# Minibinder recognition of a probable nicotinate-nucleotide adenylyltransferase

The target is a probable nicotinate-nucleotide adenylyltransferase from Megasphaera, or possibly one domain of it.

Target sequence: MSRNDGTKKGIVLFGGTFNPIHQGHIRLCCSAWKAVHPRLVVLMPTQPFYKELNTEASQRIEMCQRAVENLPFPVAVDGYEIQQGSSCRTYDTLCAMKQKFPDDPLYLLMGSDTFLSFSYWYRWQECGRMAGLLVGMRKSDDREQIEMVKSLVEQDGISVRLLDHQADDISSHDIRQHQEKQREELAPAVYTYIREHHLYGNDTER

Starting binder sequence: MKLKAALFAGRLYVLHEGKFYGYPVEIPEGEDPIEVLKTYTQEDLEAALEFAMENPDVDSPEESASELRKRLRRR

Predicted complex (target, then binder):
């Protein structure tokens, strides 16, 4: 009869192109889970307007599903942004998430490079009112710069937590260029999918 | 001394003695703030810091941002 249905743990939204999803993304999800113990992590593949992709949206969704299927906590892959198209911004997604999960606190998971540009997002202050920020750190970060932006964002009353996570410099771009050398940075089922569907022009990356 | 800076919400912030000093700047449409930040020299950061310290009331006005940016970029 209380709100003790397990809904108070929160929902983590993690948006990205995921072309392809890799172990760096997975480790970031794990860091978010350890930090706030959400009842669900939502992977939200995007449809970028200004970026040509050699991969279908359905293929990126399938790779995400394969990458997360064996994780020891709930992860859903949600096609909302792809369905809405390239004009969908994170503000719109957060509004939809608030309607879908009205009793859950929301968290927005992002990498440090994305965080440095957060204040230039469409309606970024409203985004921060809807969701606390969880920021993954990378080895190459200028930590003092990240702390500056954190302090500035917090002056608007927005919650920012820097995750105790030191990701290697894994990039989807490097994986697309050097699939065999970067094989261990992919979940085995994702690597198999890439090979079966001949993604990313395998023959040109030696 | 190398000044540390960040672009945030339309301002170039410079960290000096534990405090943030913000100078309004325009980011050209379509440009990445991270890449724009790399275009500022240490001399630019020093000038922005000096101006912000001397003009604490300039937080908002676009005209002040426009004037100082033109001065930093004139010639």

All structures and outcomes here are computed predictions, and none has been measured in a laboratory.

## The first strand and the adjoining turn

The first design carries p.Ala6Glu in the binder's first strand, where alanine only grazes target Gln145, Met148 and Val149. Predicted binding is much weaker than for the starting binder, which remains the incumbent. No reliable bound arrangement emerges, probably because a carboxylate is costly to bury against this largely nonpolar patch.

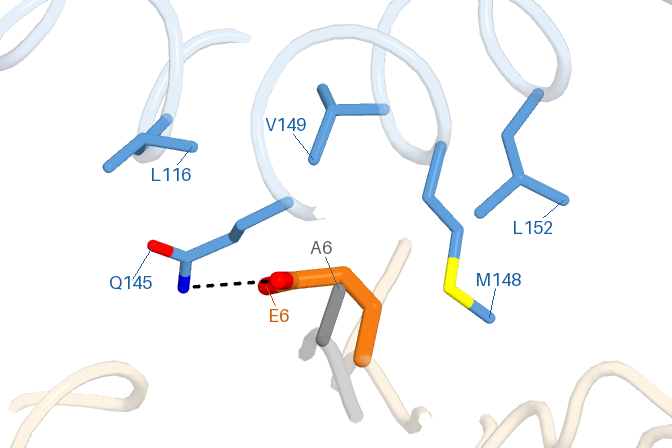
The p.Ala6Glu site, with the old side chain in gray, the new one in orange, and target residues including Gln145, Met148 and Val149 in blue. Here and below, any dashes link polar atoms that lie close in one sampled model; the text goes by what most predictions agree on, which may be fewer bonds.

In the binder's second strand, p.Arg11Leu replaces an arginine that lightly brushes target Tyr120. The mutation is predicted to impair binding. Leucine makes the same marginal contact, so the contacts do not explain the loss.

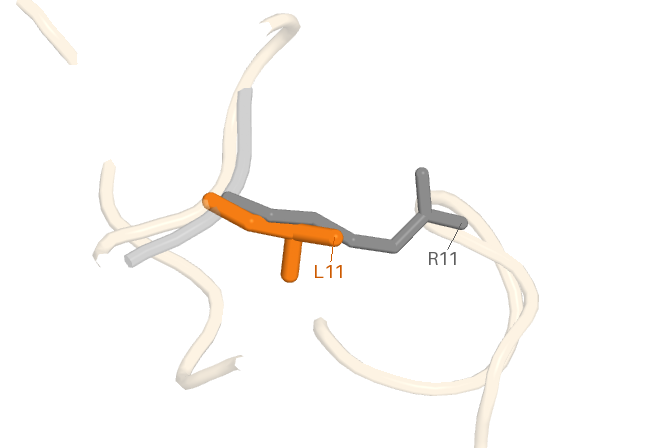
The p.Arg11Leu site, with no target residue near enough to be drawn.

The mutation p.Ala9Glu alters the binder loop between these strands, where alanine forms a backbone hydrogen bond to target Ser119. Predicted binding is far weaker, and the binder cannot be placed with confidence. A loop that approaches this closely may lack room for a longer, charged side chain.

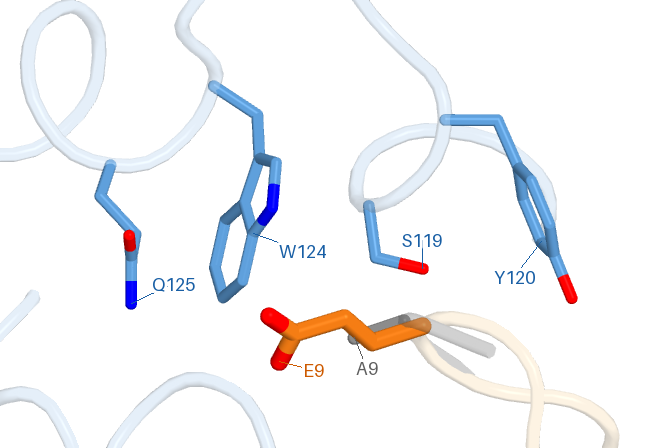
The p.Ala9Glu site beside target Ser119, Tyr120, Trp124 and Gln125.

Back in the first strand, p.Ala5His changes a residue with a backbone hydrogen bond to target Gln145. Predicted binding is essentially unchanged, and the incumbent keeps alanine. Histidine preserves the bond, while binder Ile34 trades contact with target Asp113 for Ser117. The ring is probably tolerated because the bond needs no particular side chain.

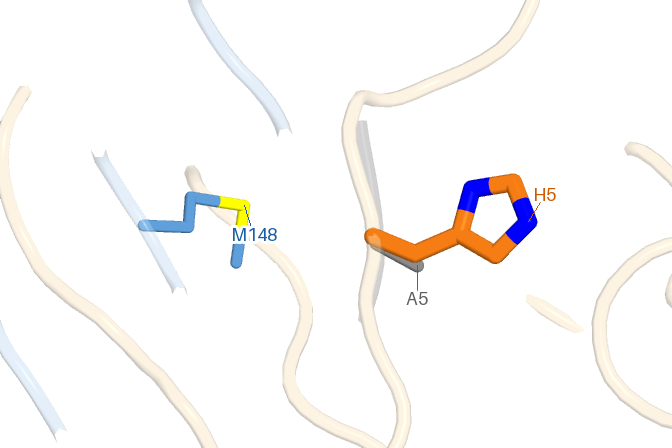
The p.Ala5His site near target Met148.

The design with p.Phe8Lys replaces a first-strand ring that rests against target Ser119, Trp124, Val149, Leu152 and Val153, at a position with a backbone hydrogen bond to Tyr120. Predicted binding is weaker. Lysine still touches Trp124 and Leu152, hydrogen-bonds to the Leu152 backbone and forms a salt bridge with target Asp156, but the other contacts go. Target Glu144 also gains a salt bridge to binder Lys4 and loses contact with binder Leu15. The new polar bonds apparently cannot repay the loss of broad hydrophobic packing.

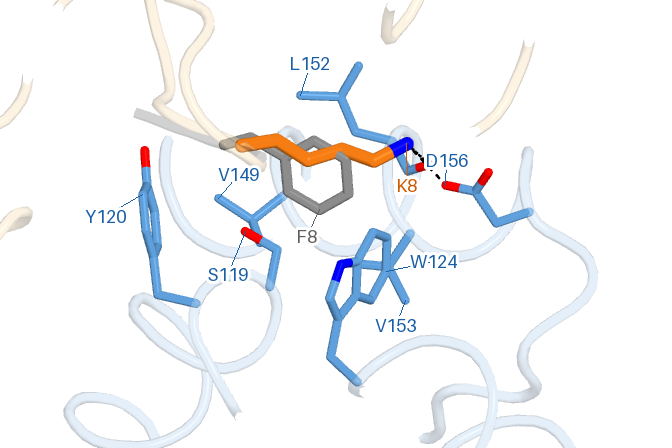
The p.Phe8Lys site among target Trp124, Val149, Leu152, Val153 and Asp156.

Next door, p.Leu7Val shortens a side chain that lies against target Tyr120. This is predicted to impair binding. Valine still reaches the tyrosine, although binder Ile34 loses touch with target Asp113. Leucine's extra length may give a closer fit to the ring.

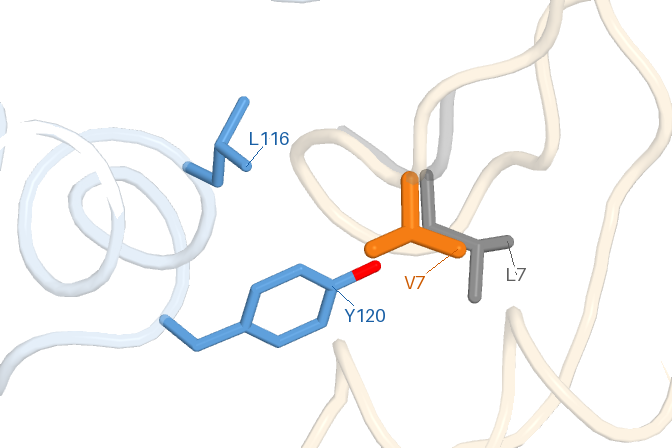
The p.Leu7Val site with target Leu116 and Tyr120.

## Around target Met148, Tyr120 and Glu144

In the binder's third strand, p.Phe20Gly removes a ring that covers target Met148 and Ser151. Predicted binding falls sharply, and no dependable complex is found. Glycine offers no side chain to pack against the target helix, and its flexibility may also loosen the binder's sheet.

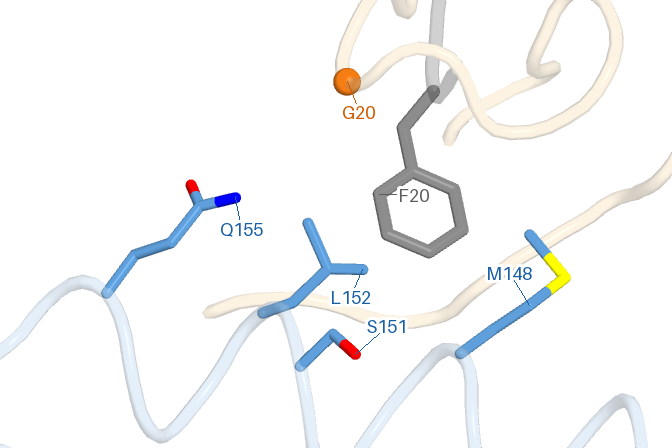
The p.Phe20Gly variant laid onto the earlier design's pose, near target Met148, Ser151, Leu152 and Gln155.

With p.Leu7Glu, an acidic residue takes the place of the leucine against target Tyr120. The mutation is predicted to impair binding severely, leaving the binder's placement uncertain. Together with the milder loss for valine, this suggests that the tyrosine needs a nonpolar partner of sufficient reach.

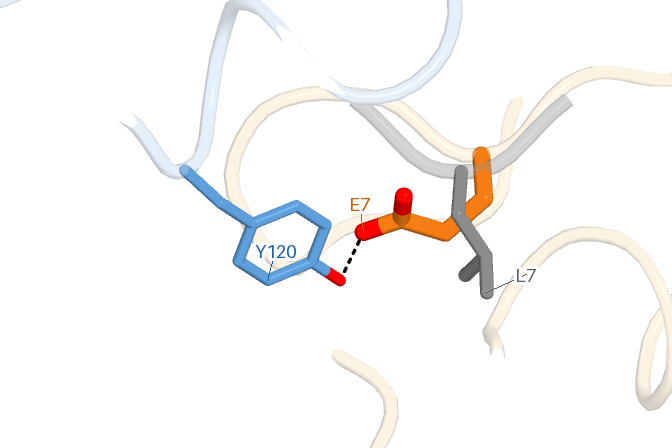
The p.Leu7Glu site beside target Tyr120.

The second-strand mutation p.Leu15Lys replaces a leucine in contact with target Glu144 and Met148. Predicted binding is stronger, and this design becomes the incumbent. Lysine keeps both contacts and adds a salt bridge to Glu144. It probably suits this mixed surface because its hydrocarbon stem can lie along the methionine while its charged tip meets the carboxylate.

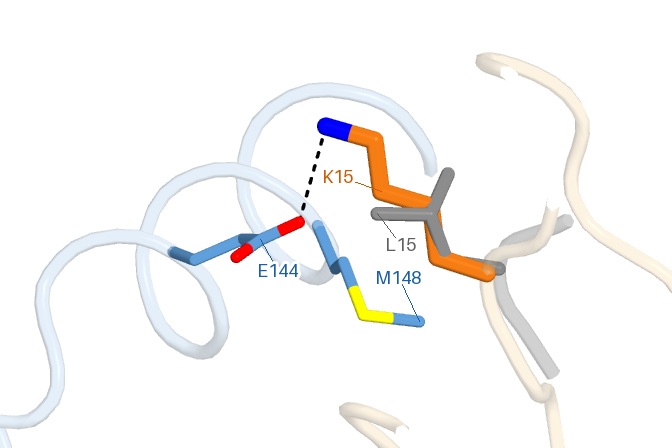
The p.Leu15Lys site with target Glu144 and Met148.

## The first and second strands

On the Lys15 incumbent, p.Phe8Ile replaces the ring that now contacts target Ser119, Trp124, Leu152 and Val153. Predicted binding is weaker. Isoleucine reaches only Val149 and Leu152, and the salt bridge between binder Lys15 and target Glu144 disappears. Since neither lysine nor isoleucine matches phenylalanine, the site seems to reward a ring's breadth as well as hydrophobicity.

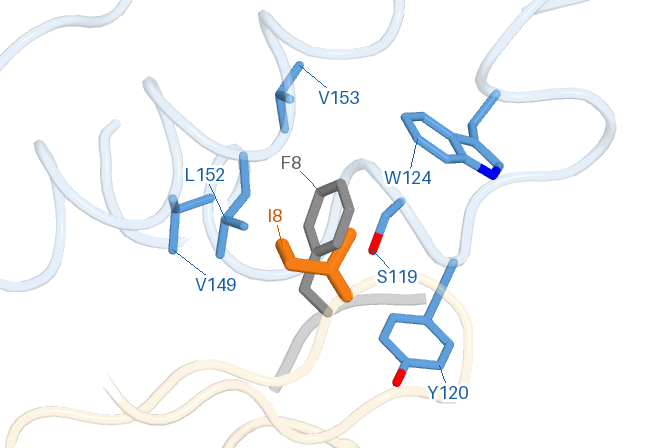
The p.Phe8Ile site among target Ser119, Tyr120, Trp124, Val149, Leu152 and Val153.

The mutation p.Leu7Glu recurs, now alongside Lys15, again replacing the leucine that meets target Tyr120. Predicted binding is far weaker than the incumbent's, with no trustworthy bound arrangement. Lys15 apparently cannot offset a charge placed at this nonpolar contact.

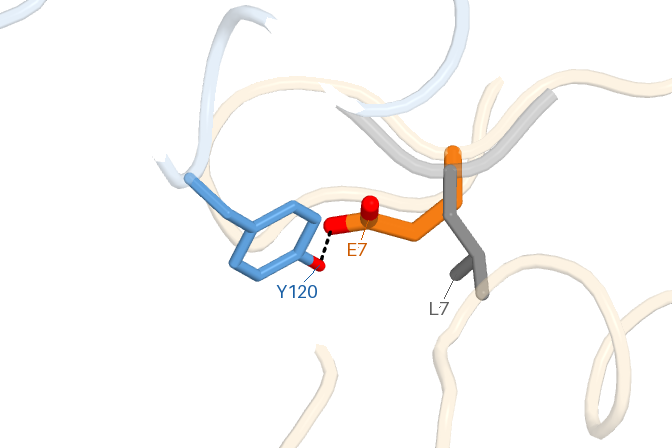
The p.Leu7Glu site in the Lys15 background, beside target Tyr120.

The design with p.Ala5Arg alters the binder residue whose backbone bonds to target Gln145. A large drop in binding is predicted. Arginine loses that bond and only skims Gln145 and Met148, while target Glu144 switches its salt bridge from binder Lys15 to Lys4. A long, positive side chain may disturb this edge of the interface in a way that histidine, tried before Lys15 was present, does not.

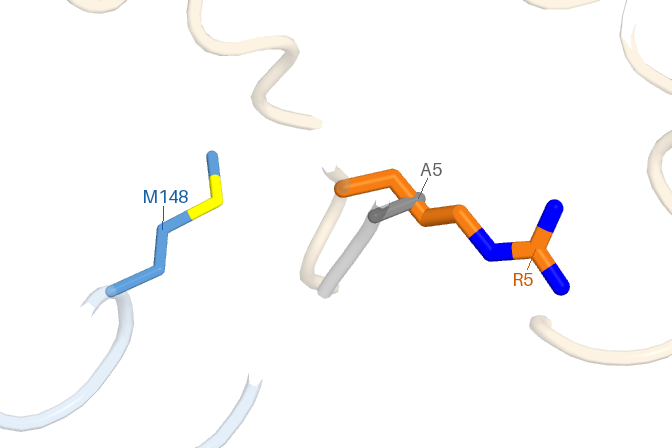
The p.Ala5Arg site near target Met148.

Next, p.Lys15Tyr replaces the lysine that lies against target Met148 and pairs with Glu144. The mutation is predicted to impair binding greatly. Tyrosine retains only the Met148 contact. Binder Lys4 shifts its salt bridge from target Asp142 to Glu144, and binder Ala5 loses its backbone bond to target Gln145. Beyond removing a charge that leucine also lacks, the bulky ring probably displaces the neighboring strand.

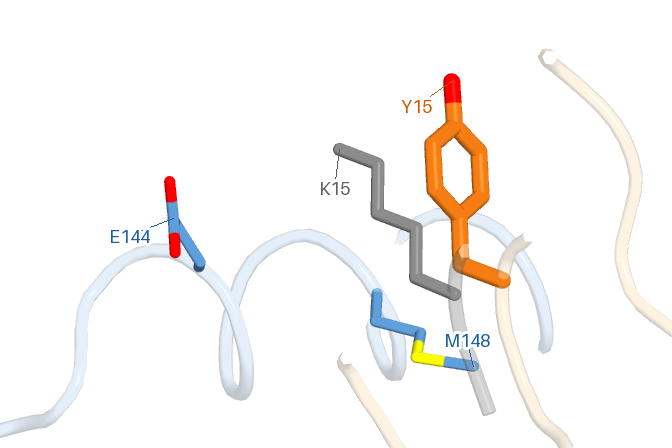
The p.Lys15Tyr site with target Glu144 and Met148.

## The binder's helix and first strand

In the binder's first helix, p.Ile34Leu changes a residue that sits against target Asp113 and Leu116. Predicted binding stays about the same, and the incumbent keeps isoleucine. Leucine makes the same contacts, suggesting that either branching pattern fits here.

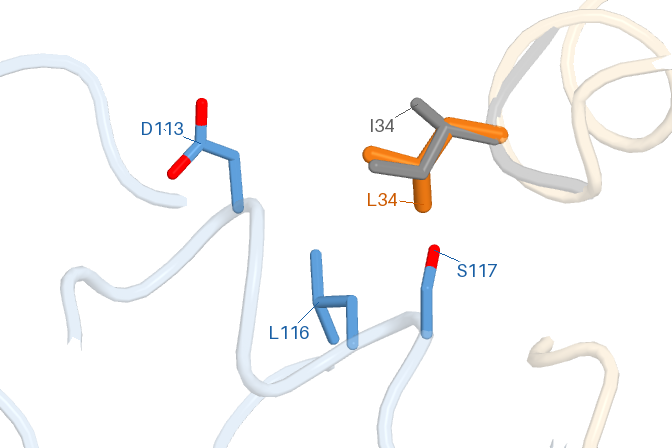
The p.Ile34Leu site with target Asp113, Leu116 and Ser117.

The mutation p.Ala6Val enlarges the first-strand alanine that scarcely reaches target Gln145, Met148 and Val149. It is predicted to improve binding, and the design, which retains Lys15, becomes the incumbent. Valine packs against all these residues, and binder Phe8 regains contact with target Val149. A compact, nonpolar side chain that favors strands probably fills the space left by alanine without glutamate's cost of burying a charge.

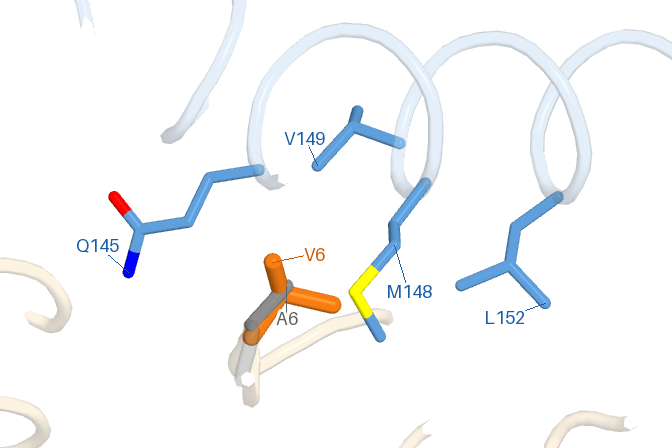
The p.Ala6Val site with target Gln145, Met148, Val149 and Leu152.

Beside Val6, p.Ala5Lys replaces the alanine whose backbone hydrogen-bonds to target Gln145. Predicted binding is much weaker. That bond survives, but binder Val6 loses target Val149, binder Ala9 loses target Trp124, and the Lys15 salt bridge to target Glu144 breaks. As with arginine, a long, positive side chain seems to unsettle the surrounding contacts.

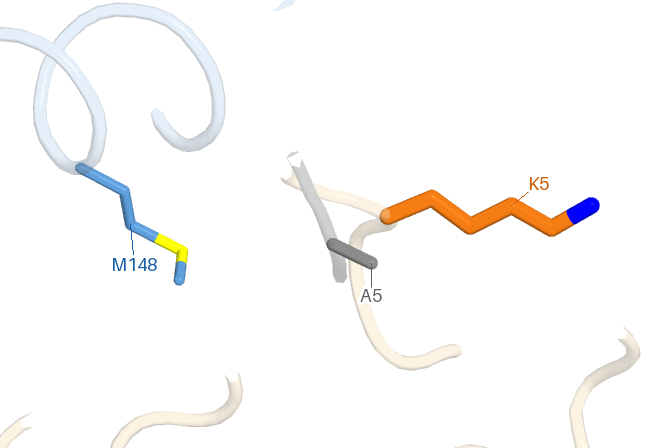
The p.Ala5Lys site near target Met148.

## The whole interface

The best design overall carries p.Ala6Val/p.Leu15Lys. Its predicted binding is much stronger than the starting binder's, and its interface is modelled with confidence.

Final binder sequence: MKLKAVLFAGRLYVKHEGKFYGYPVEIPEGEDPIEVLKTYTQEDLEAALEFAMENPDVDSPEESASELRKRLRRR

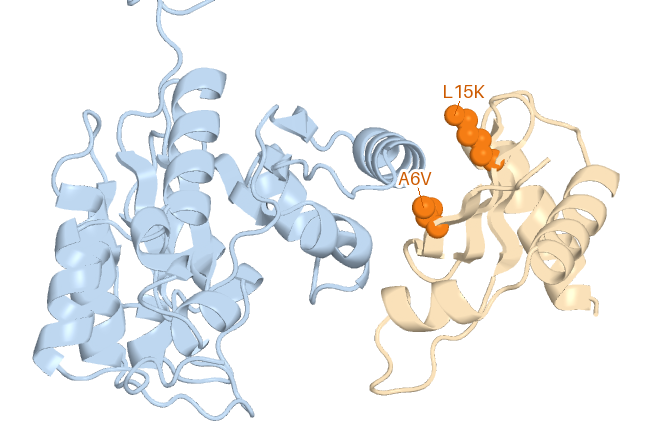
The final complex, with the target in pale blue, the binder in pale orange, and the side chains from p.Ala6Val/p.Leu15Lys as orange spheres.

The predictions favor a binder that presents a nonpolar sheet surface to the target's helices. Binder position 6 suits a compact hydrophobic residue against target Gln145, Met148 and Val149. Position 7 prefers leucine against Tyr120, and position 8 a broad aromatic ring among Ser119, Trp124, Val149, Leu152 and Val153. Position 20 needs a packing side chain, here phenylalanine, over Met148, Ser151 and Leu152. Position 15 does best with lysine, which touches Met148 and pairs with Glu144.

Around this core, backbone hydrogen bonds join binder Ala5, Ala9 and Gly10 to target Gln145, Ser119 and Tyr120, respectively. Binder Lys4 pairs with target Asp142, binder Tyr13 meets target Leu152, and binder Ile27 and Pro33 flank target Tyr120, although none of these side chains is varied. Position 34 accepts isoleucine or leucine against target Leu116, and arginine is preferred to leucine at position 11 for unclear reasons.

The predictions disfavor glutamate at binder positions 6, 7 and 9, lysine or arginine at 5, valine at 7, lysine or isoleucine at 8, tyrosine at 15 and glycine at 20. They favor an added charge where it meets a partner while preserving the existing packing.